The target is a RusA family crossover junction endodeoxyribonuclease from Rothia.

Target sequence: MQEVSFFVPGVPVPQGSKNAGVRNGRAFMYEANKKHKPWRKKIQDAAEQYRGAFAGETPVHIEETYVFERPPSVKPSKRPHMCVKPDLDKLERSTGDSVSAAKVWQDDSRVVSRFSQKLYEDETHLPLGAHITIREVTE

Starting nanobody, numbered sequentially along the chain: QVQLQESGGGLVQAGGSLRLSCAASGNIRSFKHVGWYRQAPGKEREFVAGIFAGTPYYADSVKGRFTISRDNAKNTVYLQMNSLKPEDTAVYYCAAFRLRGVIVYWGQGTQVTVSS

Co-folded model of the target and the binder:
Amino acid sequence: MQEVSFFVPGVPVPQGSKNAGVRNGRAFMYEANKKHKPWRKKIQDAAEQYRGAFAGETPVHIEETYVFERPPSVKPSKRPHMCVKPDLDKLERSTGDSVSAAKVWQDDSRVVSRFSQKLYEDETHLPLGAHITIREVTE
Amino acid sequence: QVQLQESGGGLVQAGGSLRLSCAASGNIRSFKHVGWYRQAPGKEREFVAGIFAGTPYYADSVKGRFTISRDNAKNTVYLQMNSLKPEDTAVYYCAAFRLRGVIVYWGQGTQVTVSS
Repeated sequence: MQEVSFFVPGVPVPQGSKNAGVRNGRAFMYEANKKHKPWRKKIQDAAEQYRGAFAGETPVHIEETYVFERPPSVKPSKRPHMCVKPDLDKLERSTGDSVSAAKVWQDDSRVVSRFSQKLYEDETHLPLGAHITIREVTE
Repeated sequence: QVQLQESGGGLVQAGGSLRLSCAASGNIRSFKHVGWYRQAPGKEREFVAGIFAGTPYYADSVKGRFTISRDNAKNTVYLQMNSLKPEDTAVYYCAAFRLRGVIVYWGQGTQVTVSS
């Protein structure tokens, strides 16, 4: 198989809000033990069915569509595009790290091209979350 | 370029079942995301069920009662609707999604009416 796709439902979030509590103290795991999976773990879990799909030095292309709920105060007529946080490049980094952790490819260096976008759901009718496709690059 | 045609709607008593079909004129296999939506009179179109990258997802109001499936060989998407309720009355639309360019292809709809 030279192409794989998966969907990760949820709210894509930057990792800065995680309970990292590592400022001079030990990370306190009590909040991490009690709550939902971190977004990166959700991506990793969804990707694990494709472990080993792109072995060795196989070059890949990845496409990432992140779909977010439009807040009621943000009107399509005034702000059709999602020009707010989270930053697309931080979402890309989170996805790349998670796919690498799932061993779908050997490491991020295999990614030779990428297409990413962030969208509000109301005009696309797509479900909220991340829609990810990875394919082998051939000549 | 892709045309979708729903069938299988009709009138059914509450508690009954219907199976909707969505036949595609193009190769539905190329669409990773397909789904069913519905619209009741005076309401907005709402998500019912979808297969997104091979995994089925359901609106809370239909979980346990409806089952989405697809048959790529027959180029068809199905919605099995069991334990139907009057609030399920709506026009049901099939959808297929092309992510690059974000294009949604809609069917023309099929009426489902659930009488008490």

All structures and outcomes here come from prediction, and no binding has been measured.

## Variant 1: H33Y, V104T

This pair of mutations is computed to be favorable. In CDR1, H33 both lies against the target's H131 and hydrogen-bonds to it; tyrosine keeps the ring contact but gives up the bond. In CDR3, V104 rests on the target's T124, and threonine, similar in shape but carrying a hydroxyl, hydrogen-bonds to that residue's backbone. The new bond is a plausible source of the gain, though the two mutations cannot be separated. This variant becomes the incumbent.

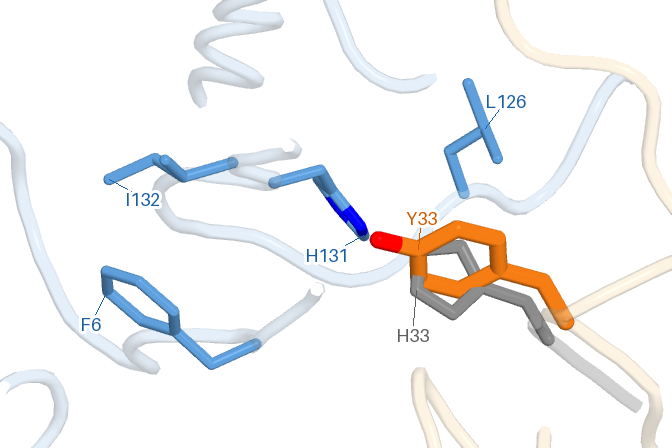
H33Y near the target's F6, L126, H131 and I132, with the old side chain in gray, the new one in orange and target residues in blue. These views use one predicted model apiece and draw its polar contacts as dashes; the text counts only contacts that most of the models share.

## Variant 2: Y33E, R100Y

The combination is computed to be strongly unfavorable, and the nanobody can no longer be placed reliably on the target. In the incumbent, Y33 lies against the target's H131, while R100 in CDR3 forms a salt bridge with the target's E63 and leans on F115. Glutamate removes the ring from the first site and tyrosine removes the positive charge from the second. Either loss could be responsible, and both mutations are dropped.

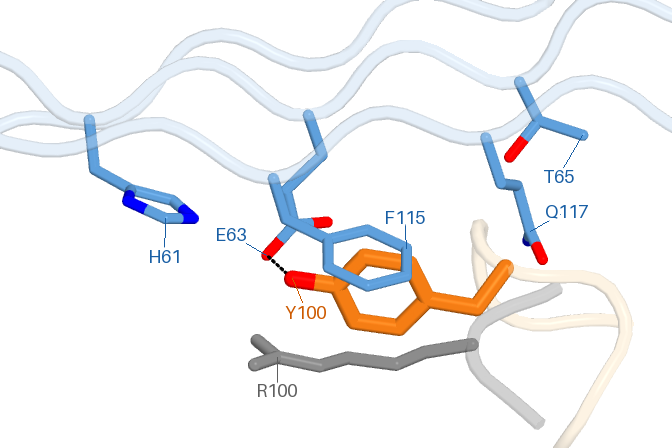
R100Y with the target's H61, E63, T65, F115 and Q117.

## Variant 3: A53G, G54D, F97V, G101L

Together these are computed to be favorable. In CDR3, F97 contacts the target's L126, and the smaller valine reaches T124 as well. In CDR2, A53 sits against the target's S5 and F6, whereas glycine only grazes S5. Positions 54 and 101 make no lasting contact before or after.

The nanobody also settles differently, bringing its Y33 onto the target's L126 and P127 and its framework F47 onto P127. Trimming positions 53 and 97 may make room for this fit against the target's loop. All four mutations are carried forward.

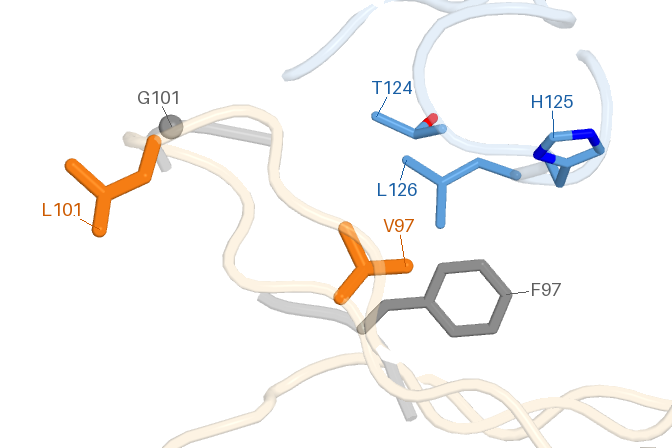
F97V and G101L, shown with the target's T124, H125 and L126.

## Variant 4: F52T, G53D, T55N, R100E

The computed effect is strongly unfavorable. F52 in CDR2 spans two target strands, touching S5 and F6 on one and H131 and I132 on the other; threonine reaches only the first. E100 puts a negative charge beside the target's E63, where arginine made a salt bridge, and the binder's V97 loses the target's T124.

There are gains too. D53 and N55 hydrogen-bond to the backbone of the target's S5, and N55, replacing a threonine that lay against F6, also bonds to the target's Q49 and Y50. These bonds apparently cannot offset the lost ring and reversed charge, so the incumbent stands.

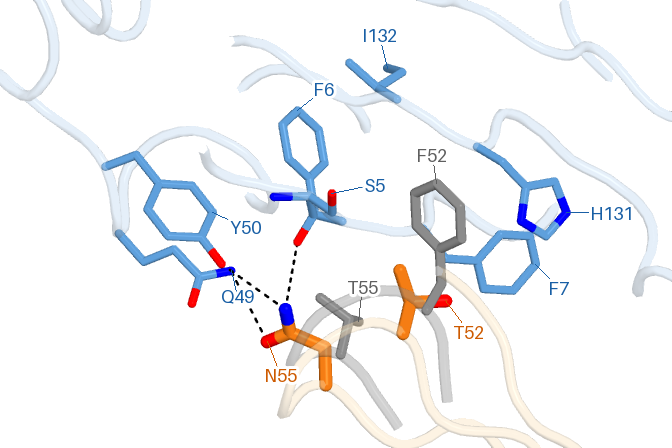
F52T and T55N among the target's S5, F6, F7, Q49, Y50, H131 and I132.

## Variant 5: F52L, V97T

This pair is computed to be highly unfavorable, leaving no dependable model of the complex. Leucine is hydrophobic but lacks the broad face that F52 lays across the target's strands. Threonine keeps the shape of V97 but brings a hydroxyl toward the target's T124 and nonpolar L126. Either could spoil a close fit, and neither is kept.

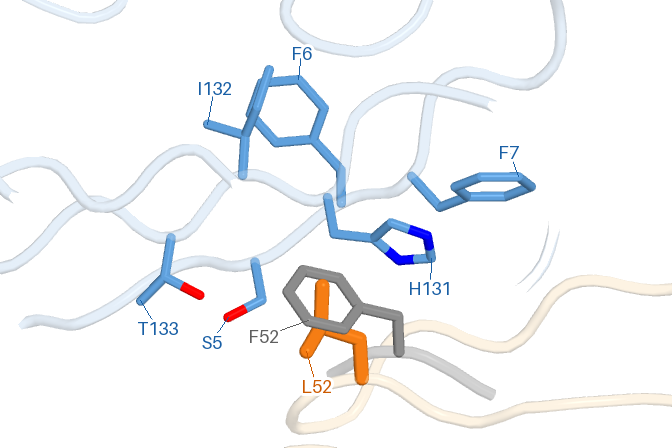
F52L beside the target's S5, F6, F7, H131, I132 and T133.

## Variant 6: K32P, Y33F, D54G, Y57T

As a set, these are computed to be unfavorable. K32 in CDR1 brushes the target's E3, S5 and T133, while proline brushes only S5. F33 keeps the target's L126 and P127 and adds H131, and G54 gains glancing contact with S5 and Y50. In CDR2, T57 holds the target's F7 and P127 but loses the reach tyrosine had to P9.

Elsewhere, the binder's L99 and T104 pick up the target's H131 and H125 respectively, while V97 loses T124. This mixed picture identifies no single cause, although proline both removes a charge near the target's E3 and constrains the CDR1 backbone. The incumbent is retained.

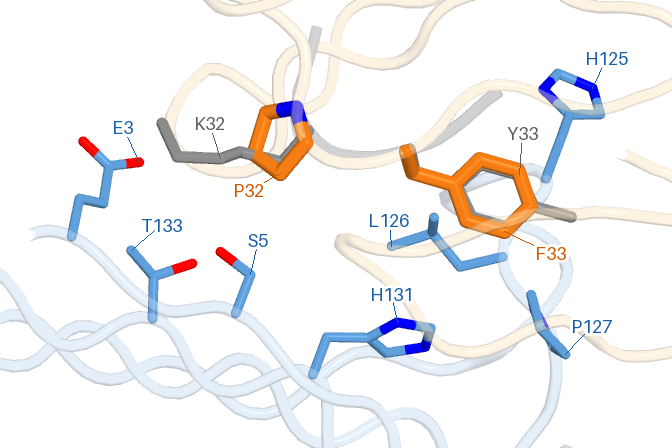
Y33F and K32P with the target's E3, S5, H125, L126, P127, H131 and T133.

## Variant 7: K32L, R100Y

Here the result is computed to be strongly unfavorable, and the binder's position becomes uncertain. Each mutation removes a positive charge facing a target glutamate: K32 lies near E3, and R100 pairs with E63. R100Y has now twice accompanied such an outcome, with different partners, which points toward the arginine without isolating it. Both mutations are discarded.

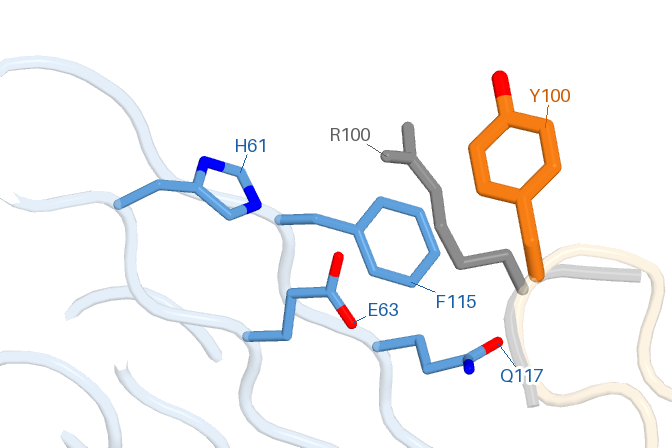
R100Y next to the target's H61, E63, F115 and Q117.

## Variant 8: Y57T, V102A, I103E

These three are computed to be favorable. T57 keeps the target's F7 but gives up P9 and P127. In CDR3, A102 keeps the target's L119 but loses valine's contact with T124, and position 103 stays clear of the target with either residue. The binder's L99 gains the target's H131, perhaps because a smaller residue at 102 lets CDR3 settle, but the contacts explain little of the improvement.

Y57T also appeared in variant 6, a reminder that a mutation cannot be judged from one combination. This variant is the new incumbent.

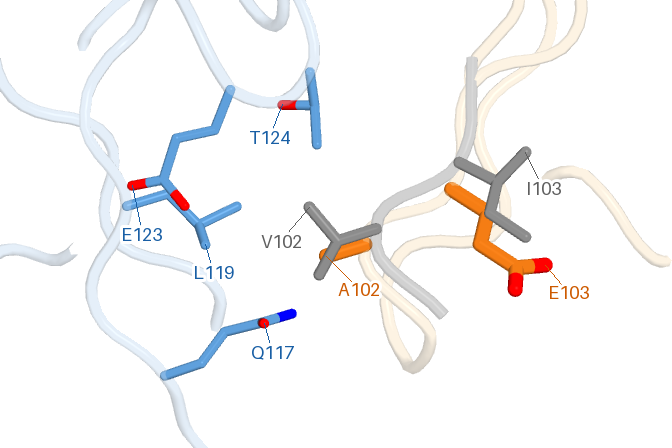
V102A and I103E, with the target's Q117, L119, E123 and T124.

## Variant 9: R29A, T57I, R98N, E103V

The computed outcome is favorable. Isoleucine at 57 keeps the target's F7 and regains P127, a natural match between a branched hydrocarbon and two nonpolar rings. V103 skims the target's T124, which glutamate did not, while the binder's L99 loses the target's L126.

Position 29 in CDR1 and position 98 in CDR3 have no persistent target contact with either residue, so removing these arginines breaks no salt bridge to the target. I57 offers the most visible explanation, though it is not tested alone. All four mutations join the incumbent.

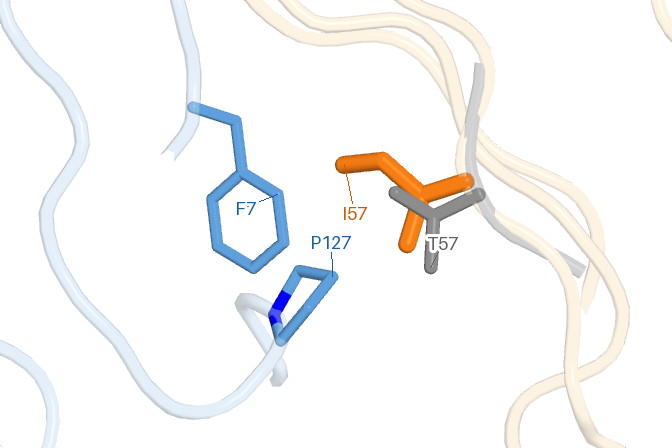
T57I with the target's F7 and P127.

## Variant 10: K32V, G53S, R100L, A102L

This set is computed to be markedly unfavorable. In the incumbent, K32 and R100 form salt bridges with the target's E3 and E63, and both disappear. V32 merely grazes the target's S5 and T133, while L100 retains F115. S53 sits more firmly on the target's S5, L102 still contacts L119, and V97 loses T124.

Nonpolar contact seems a poor substitute for charge pairing here, though added bulk at 53 and 102 may contribute. Nothing is carried forward.

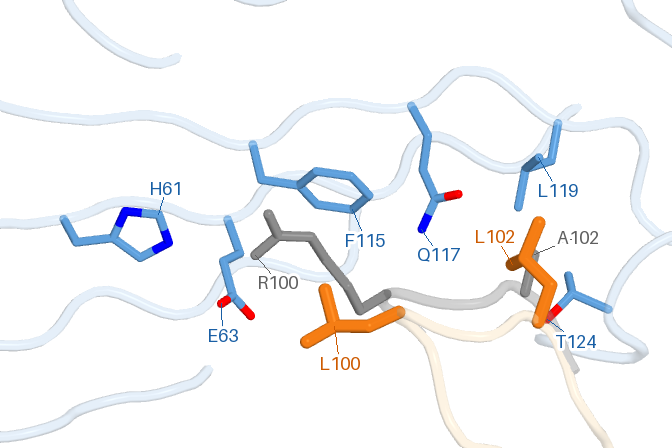
A102L and R100L alongside the target's H61, E63, F115, Q117, L119 and T124.

## Variant 11: Y33T, G53K

The pair is computed to be strongly unfavorable, and no convincing binding mode emerges. Threonine is probably too short to replace Y33 against the target's L126 and P127. Lysine introduces a long, charged side chain where G53 lies close to the target's S5, and may not fit. The incumbent stays.

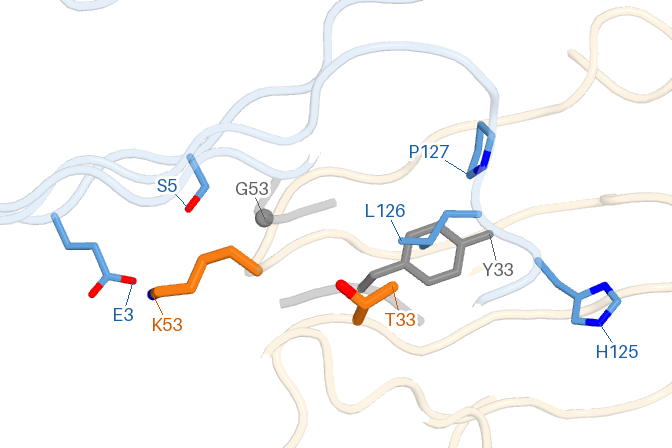
Y33T and G53K with the target's E3, S5, H125, L126 and P127.

## Variant 12: I28L, I57T, L99P, V103E

Taken together, these are computed to be very unfavorable. L99 in CDR3 contacts the target's T65 and H131 and makes a backbone hydrogen bond to Q117. Proline keeps the bond and T65 but trades H131 for L126. T57 loses the target's P127, E103 loses the light touch on T124, and position 28 in CDR1 remains uninvolved.

The binder's T55 gains the target's F7, but V97 and A102 lose T124 and L119 respectively. Since T57 and E103 both belonged to an earlier incumbent, distortion of CDR3 by proline is a reasonable suspect for so large a drop. The set is rejected.

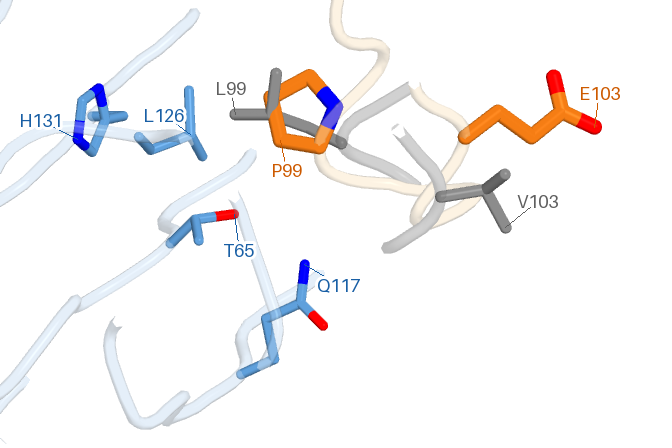
L99P and V103E, shown with the target's T65, Q117, L126 and H131.

## Variant 13: Y33F, F52Y, I57V

These conservative mutations are computed to be unfavorable. F33 keeps the target's L126 and P127 and adds H131. Y52 preserves phenylalanine's contacts and adds a hydrogen bond to the target's T133, and V57 still touches F7 and P127. The contacts do not account for the decline, although partly burying a new hydroxyl at 52 could cost more than its bond returns. The incumbent is unchanged.

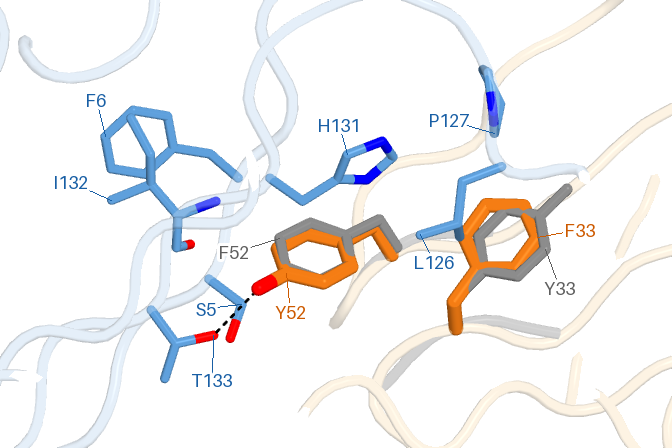
F52Y and Y33F with the target's S5, F6, L126, P127, H131, I132 and T133.

## Variant 14: Y33H, G53S, R100K, A102L

The combined effect is computed to be strongly unfavorable. K100 preserves the salt bridge to the target's E63 and the contact with F115, but lies near the target's positively charged R135. H33 keeps the target's L126 and exchanges P127 for H131, L102 stays on L119, and S53 spreads across S5, F6 and F7.

Meanwhile, the binder's F52 moves off the target's S5 and F6 onto L126 and P127, F47 loses P127, and L99 gains L126. Serine may be crowding its neighbor F52, though it does not do so in variant 10. Keeping a positive charge at 100 is not enough in this combination, which is dropped.

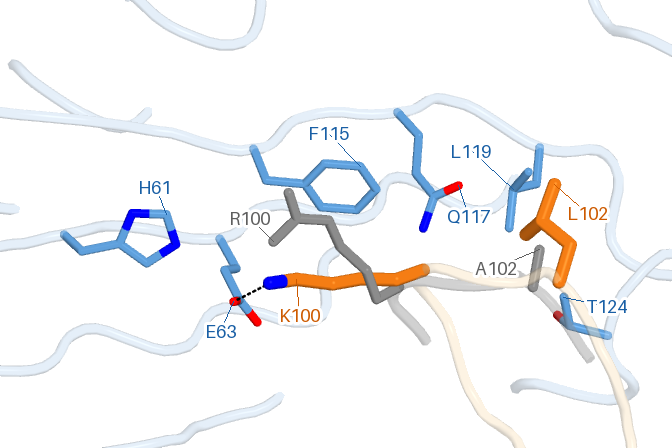
R100K and A102L near the target's H61, E63, F115, Q117, L119 and T124.

## Variant 15: G53L, T55V, R100W, T104I

This set is computed to be severely unfavorable, with no trustworthy placement of the nanobody. Tryptophan cannot reproduce the salt bridge from R100 to the target's E63, and isoleucine lacks the hydroxyl that T104 can offer the backbone of the target's T124. Leucine adds bulk at 53, and valine removes a hydroxyl at 55, which skirts the target's S5, F6 and F7. Any of these could contribute, and none is kept.

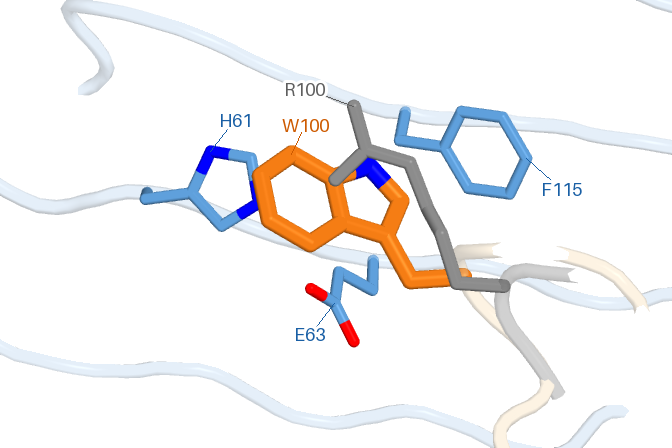
R100W with the target's H61, E63 and F115.

## What the predictions favor

Variant 9 is the best design overall. It is computed to be far more favorable than the start, and its interface is modelled with confidence.

Final sequence: QVQLQESGGGLVQAGGSLRLSCAASGNIASFKYVGWYRQAPGKEREFVAGIFGDTPIYADSVKGRFTISRDNAKNTVYLQMNSLKPEDTAVYYCAAVNLRLAVTYWGQGTQVTVSS

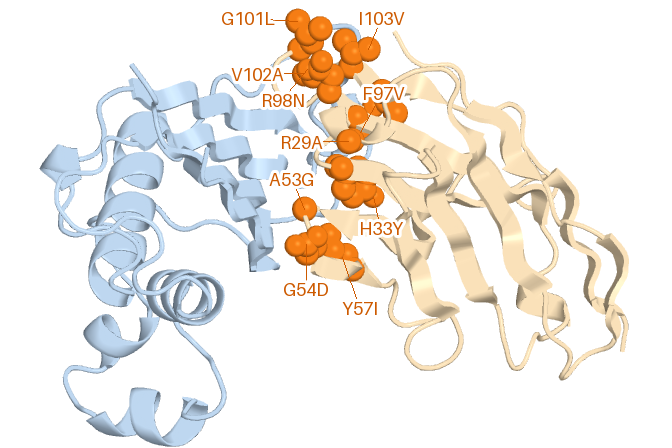
The final complex, with the target in pale blue, the binder in pale orange and side chains that differ from the start as orange spheres.

Every variant combines mutations, so preferences at single positions are inferences. On the target's strands, the predictions favor phenylalanine at binder position 52, spanning S5, F6, F7, H131 and I132, and leucine at 99, against T65 and H131 with a backbone hydrogen bond to Q117. The target's E3 and E63 are best met by the binder's K32 and R100. Every variant replacing R100, even with lysine, is computed to be strongly unfavorable.

The target's stretch from T124 to P127 is gripped by the binder's Y33, V97 and I57, with T104 hydrogen-bonding to the backbone of T124. The framework helps, with Y37 and W106 on the target's H125 and F47 on P127. Small residues are favored at binder positions 53 and 102, glycine and alanine respectively.

The predictions argue against removing the charges at 32 and 100, replacing Y33 or F52, enlarging 53, and placing proline at 32 or 99. New hydrogen bonds appear in both favorable and unfavorable variants, so they are no guarantee of better predicted binding, especially when a ring contact or salt bridge is lost alongside them.